# Redesigning a nanobody against a MoaD/ThiS family protein

The target, a MoaD/ThiS family protein from Actinomycetes: MADPHSISVRYFAAAADVSGCRSEVVAISPDNTLAELVAVLVGRYGPEMERVLSVSAFLVGDELTRDVSRASGSAVDILPPFAGG

The starting nanobody, numbered sequentially like the target: EVQLVESGGGQVETGGSLRLSCQASGSFGPLNLMAWFRQRPGKEREFVATIDLKKGKITYGSSVKGRFTISRDNAKSTVYLQMNSLKPEDTAVYYCYALQGLPSSWGQGTQVTVSS

Here is the predicted structure of the unmutated complex.
Amino acid sequence: MADPHSISVRYFAAAADVSGCRSEVVAISPDNTLAELVAVLVGRYGPEMERVLSVSAFLVGDELTRDVSRASGSAVDILPPFAGG
Amino acid sequence: EVQLVESGGGQVETGGSLRLSCQASGSFGPLNLMAWFRQRPGKEREFVATIDLKKGKITYGSSVKGRFTISRDNAKSTVYLQMNSLKPEDTAVYYCYALQGLPSSWGQGTQVTVSS
């Protein structure tokens, strides 16, 4: 049964380096927006995470997006670019 | 850039109320979200409440749901946090947060102290 107050987040590449983990559970509802997820992660990990997120895409289900106004769903992958910059 | 100024913090007794304000100023386009976070002594910064400024959706952290209310003044680029039934564990520095896009903006924080 999905927890209505949490989502799972997977971190790739630079996002994993900054968070220090490959995945975690974040206490926001799946019907919250990616903007809320961004806010939580920046609050937790600070400006290095904000820099990484600013160049990352978010994979939600089958949709790859940079539009933070969409719902996060129950699982989000954070995908920074492979080739720097 | 957007700049955030919090006000309304202070000391209050258990069971009391406070209202925090956060005014966004500066040169910026439409904001996606404004939020309140807090950092209790010795703890990580934690989510308190958000308001999605495009869709109007409001979300609360579980520890404050039912006691705190986030709201906005549409004319002033200001959000508020009404804090009722305050408990000593609500003592923290409260931070305003705004997301137009990344990088986002944080206020300097305002101290809230709830005495027994």
């Amino acid at each position: 049964m999905a927890d209505p107050h949490s989502i799972s987040v997977r971190y790739f590449a630079a996002a994993a380096d900054v968070s220090g983990c490959r995945s975690e559970v974040v206490a926001i509802s799946p019907d919250n927006t990616l903007a809320e997820l961004v806010a939580v992660l920046v609050g937790r990990y600070g400006p290095e995470m904000e820099r990484v997120l600013s160049v990352s895409a978010f994979l939600v289900g089958d949709e790859l997006t940079r539009d933070v106004s969409r719902a996060s769903g129950s699982a989000v992958d954070i995908l920074p670019p492979f080739a720097g910059g | 850039e957007v700049q955030l100024v919090e006000s309304g913090g202070g000391q209050v007794e258990t069971g009391g109320s406070l209202r925090l304000s956060c005014q966004a100023s500066g040169s910026f386009g439409p904001l996606n979200l404004m939020a309140w976070f807090r950092q209790r002594p010795g703890k990580e910064r934690e989510f308190v409440a958000t308001i999605d400024l495009k869709k109007g959706k409001i979300t609360y952290g579980s520890s404050v749901k039912g006691r705190f209310t986030i709201s906005r003044d549409n004319a002033k680029s200001t959000v508020y946090l009404q804090m009722n039934s305050l408990k000593p564990e609500d003592t923290a520095v409260y931070y305003c947060y705004a997301l137009q896009g990344l990088p986002s903006s944080w206020g300097q924080g305002t101290q809230v102290t709830v005495s027994s």

All structures here are computed, as is every verdict on whether a change helps, hurts or preserves binding; nothing is measured.

## 1. What does N32D/K57R do to the nanobody?

Predicted binding is reduced. In the starting design, K57 in CDR2 forms a salt bridge with target D31 and hydrogen bonds to its backbone and to target N32. The binder's own N32, in CDR1, only grazes the target. The mutant cannot be placed reliably, and the two effects cannot be separated here.

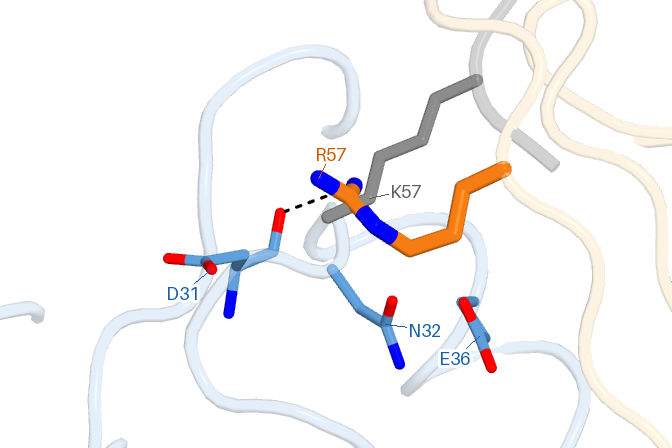
K57R near target D31, N32 and E36, with the old side chain gray, the new one orange and target residues blue. Dashes in these pictures mark polar contacts in a single prediction; the text counts only contacts that most of the models share.

## 2. And N32D on its own?

It too is inferior by the score, with an uncertain binding mode. Binder N32 only brushes target V68 and S69, so its contacts do not explain the loss. The added negative charge may be unwelcome.

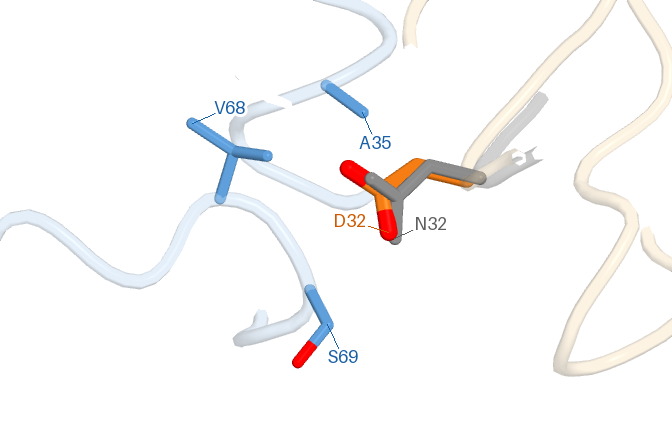
N32D beside target A35, V68 and S69.

## 3. How does Y97T/L99Y fare in CDR3?

The modelled interface deteriorates. Binder Y97 rests on target A39, and L99 on A35 and V38, all on one helix. Shrinking one side chain while enlarging the other may spoil this hydrophobic fit, though no dependable pose shows how.

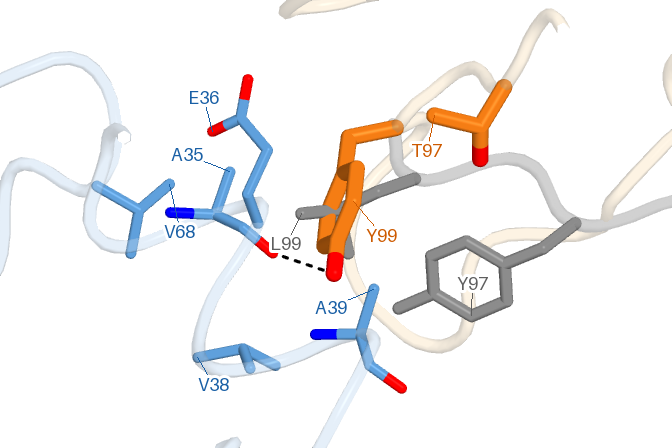
Y97T/L99Y with target A35, E36, V38, A39 and V68.

## 4. What happens with T50V in CDR2?

Predicted binding drops, and the placement becomes doubtful. Binder T50 hydrogen bonds to target E36. Valine has a similar shape but no hydroxyl, suggesting that a polar neighbour suits this carboxylate better.

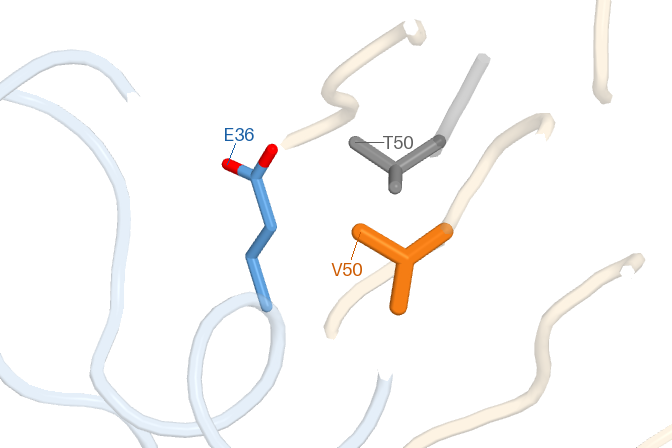
T50V next to target E36.

## 5. Does K54S make a difference?

The mutant scores below the starting design. Binder K54 in CDR2 has only glancing contact with target S69, and the serine version finds no convincing pose. The contacts offer no explanation.

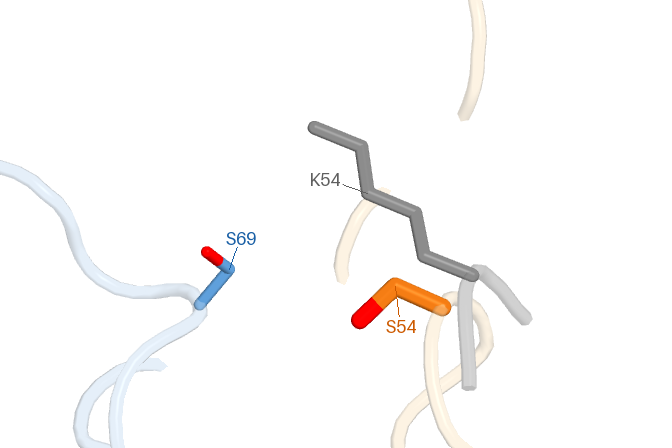
K54S near target S69.

## 6. What is the effect of S104F?

Predicted binding is reduced. Binder S104 in CDR3 hydrogen bonds to target E50 through both its backbone and its side chain. A large nonpolar ring probably suits this spot poorly, although the mutant's geometry is unresolved.

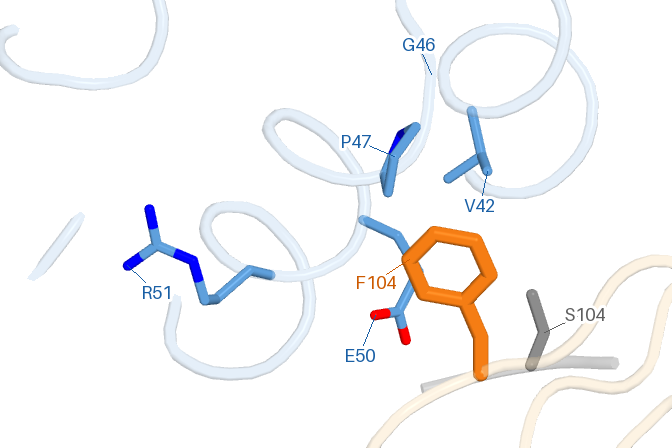
S104F among target V42, G46, P47, E50 and R51.

## 7. How do T50H/K57N/P103H work together?

The modelled interface improves greatly, making this mutant the current lead. Binder H50 keeps the hydrogen bond to target E36 and also packs against it. N57 trades lysine's contacts with target D31 and N32 for a bond to E36. H103 makes no lasting contact, where proline had grazed target E50.

Elsewhere, binder L102 leaves target L53 and gains F58 and R66, F47 leaves target V40, and S104 loses its backbone bond to E50. Binder D52 now lies close to the like-charged E36. With so much rearranged, no single substitution can take the credit.

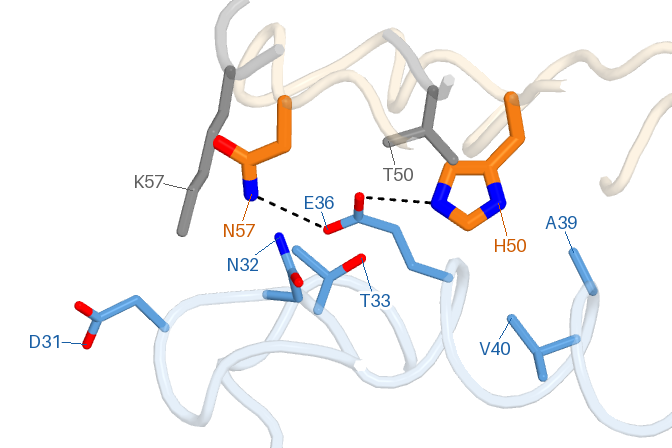
T50H and K57N with target D31, N32, T33, E36, A39 and V40.

## 8. What does H50S/L102Q change?

Predicted binding is improved, and both substitutions carry forward. Binder S50 scarcely reaches target E36, and N57 loses its bond there, but F47 regains target V40 and T59 bonds to target N32.

In CDR3, L102 lay against target S54, F58, R66 and V68. Q102 keeps S54 and R66, and its amide hydrogen bonds to the backbone of L53 and S56. Either substitution could account for the gain.

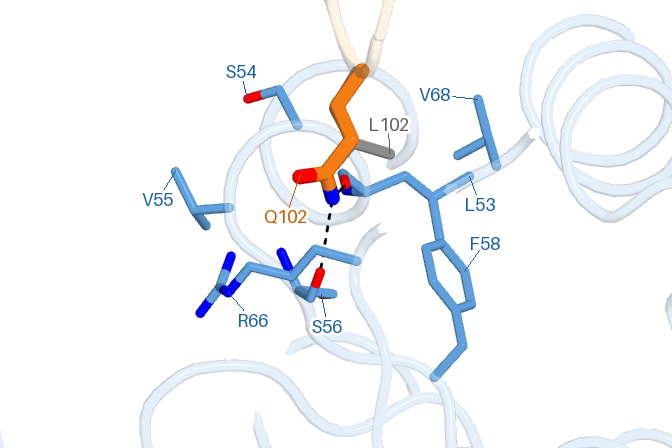
L102Q with target L53, S54, V55, S56, F58, R66 and V68.

## 9. How does D52L compare?

It is inferior by the score. Binder D52 in CDR2 hydrogen bonds to target T33, whereas leucine merely packs on T33 and E36. Removing an acid near E36 might look attractive, but the hydrogen bond seems to be worth more.

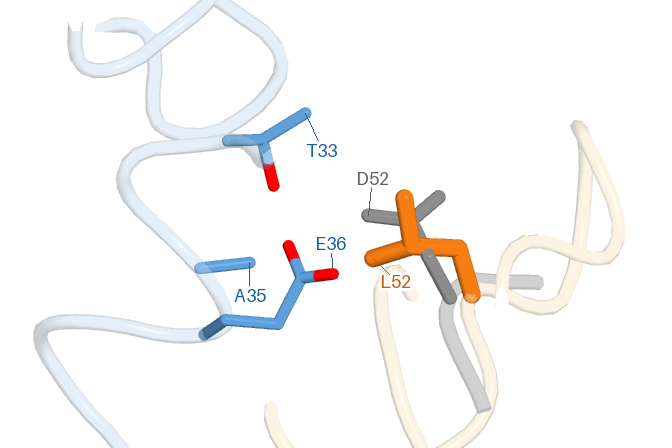
D52L beside target T33, A35 and E36.

## 10. What comes of Y97W?

The modelled interface improves, and this becomes the current lead. Binder Y97 packed on target A39; tryptophan covers V38 as well and hydrogen bonds to E50. Its larger ring, carrying an NH donor, plausibly suits a hydrophobic patch bordered by an acid. Meanwhile, binder S104 switches from packing on E50 to hydrogen bonding with it, and W106 loses target V42.

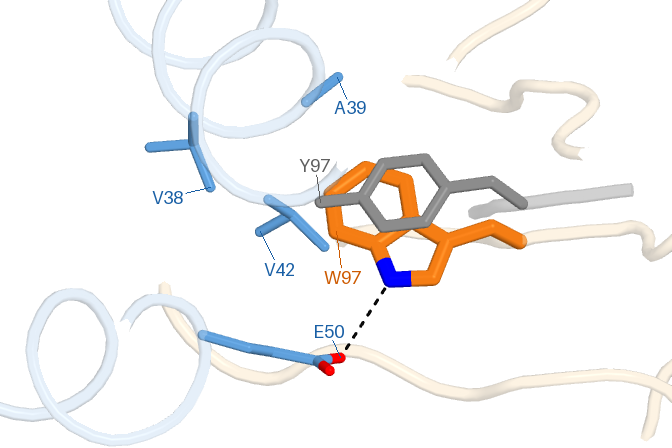
Y97W with target V38, A39, V42 and E50.

## 11. What if Q102L restores the leucine?

Predicted binding is essentially unchanged, so the current lead keeps glutamine. Leucine gives up the bonds to the backbone of target L53 and S56 but adds packing on F58 and V68, apparently an even trade. This hints that H50S mattered more in mutant 8, although W97 was absent then.

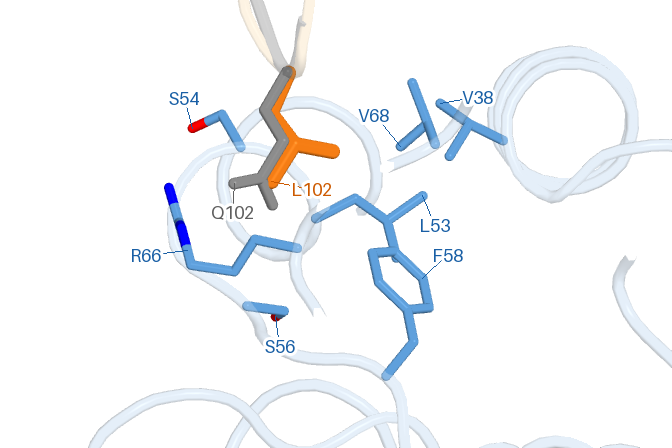
Q102L among target V38, L53, S54, S56, F58, R66 and V68.

## 12. What does S104K do?

Predicted binding falls sharply. Despite its complementary charge, lysine only packs against target E50, losing serine's hydrogen bond, and binder L99 loses target V38. The long side chain may disturb how CDR3 sits.

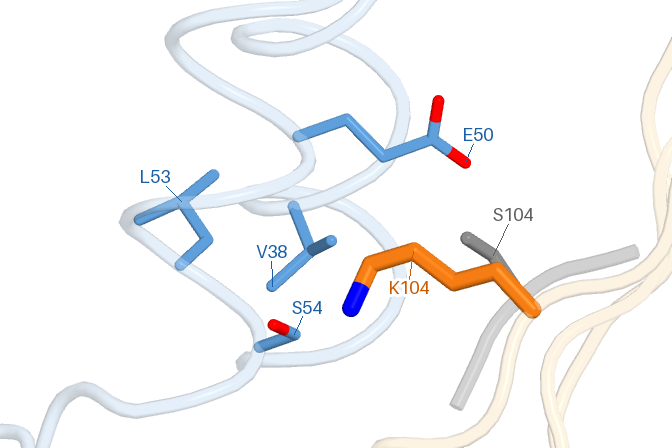
S104K near target V38, E50, L53 and S54.

## 13. How about S104H?

This mutant is far inferior by the score. Histidine retains a hydrogen bond to target E50 and adds packing, while binder L99 gains target V68 and Q102 bonds to target R66. These contacts do not explain the loss, but alongside phenylalanine and lysine, the result suggests that position 104 needs to stay small.

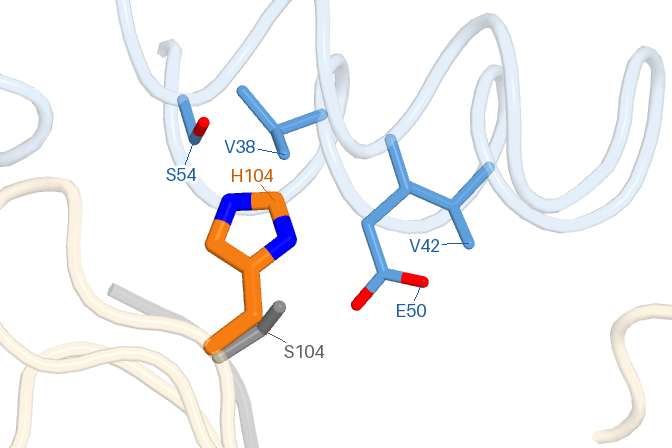
S104H with target V38, V42, E50 and S54.

## 14. Where does S50P take the design?

The modelled interface deteriorates severely, leaving no trustworthy pose. Binder S50 has little contact with target E36 to lose. Proline, being nonpolar and lacking a backbone NH, may instead distort the start of CDR2.

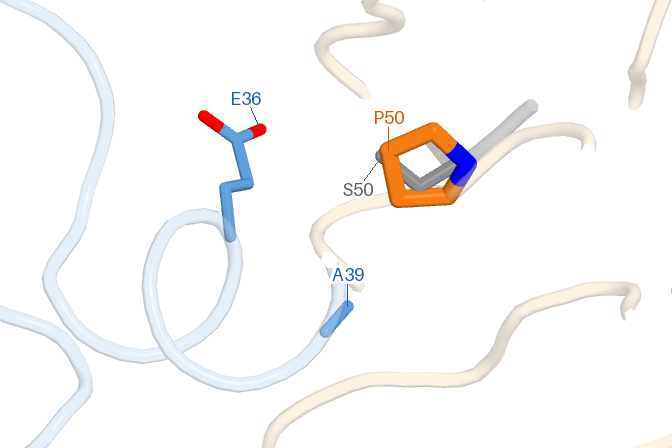
S50P near target E36 and A39.

## 15. What is the result of Q102Y?

Predicted binding is greatly reduced. Tyrosine still packs on target S54 and R66, but swaps glutamine's bonds to the L53 and S56 backbone for one to the R66 backbone. Leucine lost the same bonds harmlessly, so the bulky, rigid ring is the likelier problem.

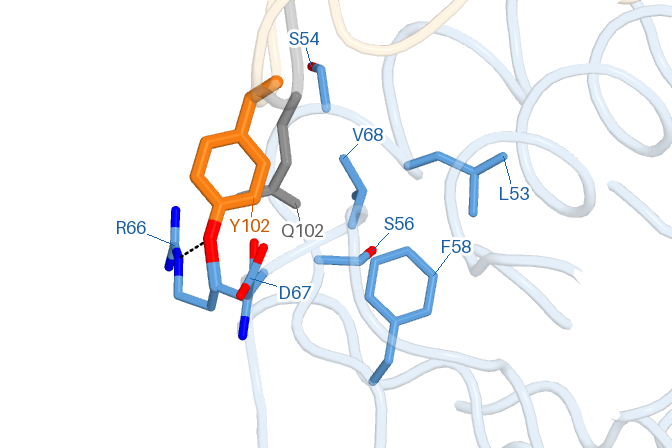
Q102Y with target L53, S54, S56, F58, R66, D67 and V68.

## 16. How does the current lead respond to N32D/N57R?

The mutant scores far lower. Binder position 32 packs on target V68 before and after. Binder N57 hydrogen bonds to target N32 and the D31 backbone, while arginine only leans on D31, without a salt bridge. Those lost bonds may matter, but N32D was already unfavorable alone, so the cause remains unclear.

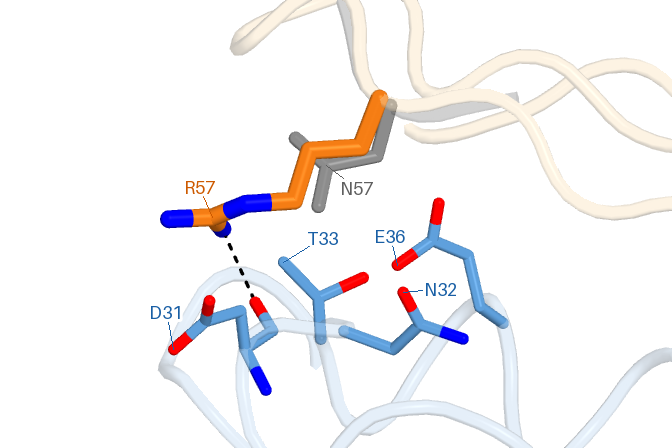
N57R beside target D31, N32, T33 and E36.

## 17. What does K55W/G101E bring?

Predicted binding declines steeply. In the current lead, K55 in CDR2 packs on target T33 and G101 in CDR3 skims target V68. Added bulk, altered charge or lost glycine flexibility could each be responsible, and the mutant's pose is too uncertain to tell.

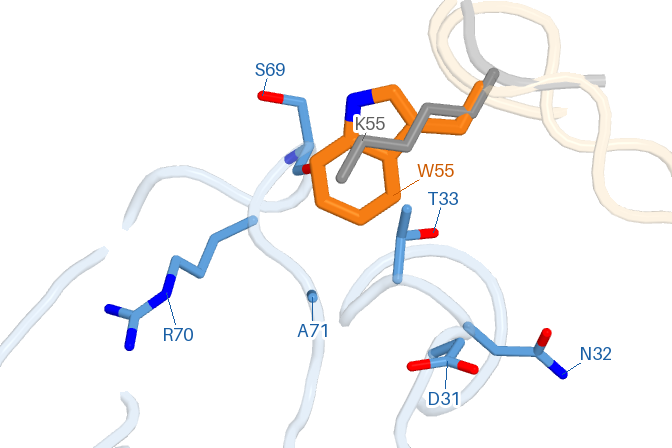
K55W, laid onto the earlier design's pose, with target D31, N32, T33, S69, R70 and A71.

## What this target wants from a binder

The best design is mutant 10, which carries T50S/K57N/Y97W/L102Q/P103H relative to the start. Its predicted binding is greatly improved, and its interface is modelled with confidence.

Its sequence: EVQLVESGGGQVETGGSLRLSCQASGSFGPLNLMAWFRQRPGKEREFVASIDLKKGNITYGSSVKGRFTISRDNAKSTVYLQMNSLKPEDTAVYYCWALQGQHSSWGQGTQVTVSS

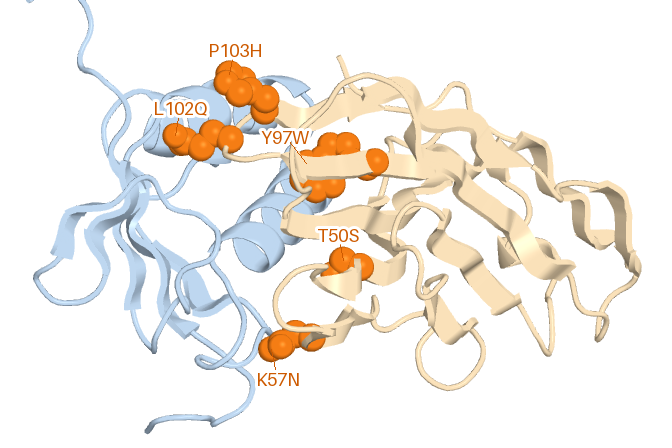
The final complex, with the target pale blue, the binder pale orange and side chains that differ from the start as orange spheres.

The predictions favor hydrophobic cover for the target helix running from A35 to G43, supplied by binder L33, F37, F47, W97 and L99. Tryptophan outperforms tyrosine at 97, probably because it also reaches target V38 and E50. That glutamate takes further hydrogen bonds from binder W106 and S104, where small, polar serine beats every larger residue tried.

At the target's D31 to T33 loop, the models favor short polar partners: binder D52 for T33, N57 for the D31 backbone and N32, and T59 for N32. Binder position 50, near target E36, appears to want a polar residue, though a hydrogen bond is not required. Position 102, against target S54 and R66, accepts glutamine or leucine about equally.

The predictions argue against valine or proline at binder position 50, leucine at 52, tyrosine at 102 and bulk at 104. They also disfavor N32D and K54S, even though those binder residues make little contact. Finally, opposite charge alone earns no predicted benefit: lysine at 104 faces target E50 and still fares much worse than serine.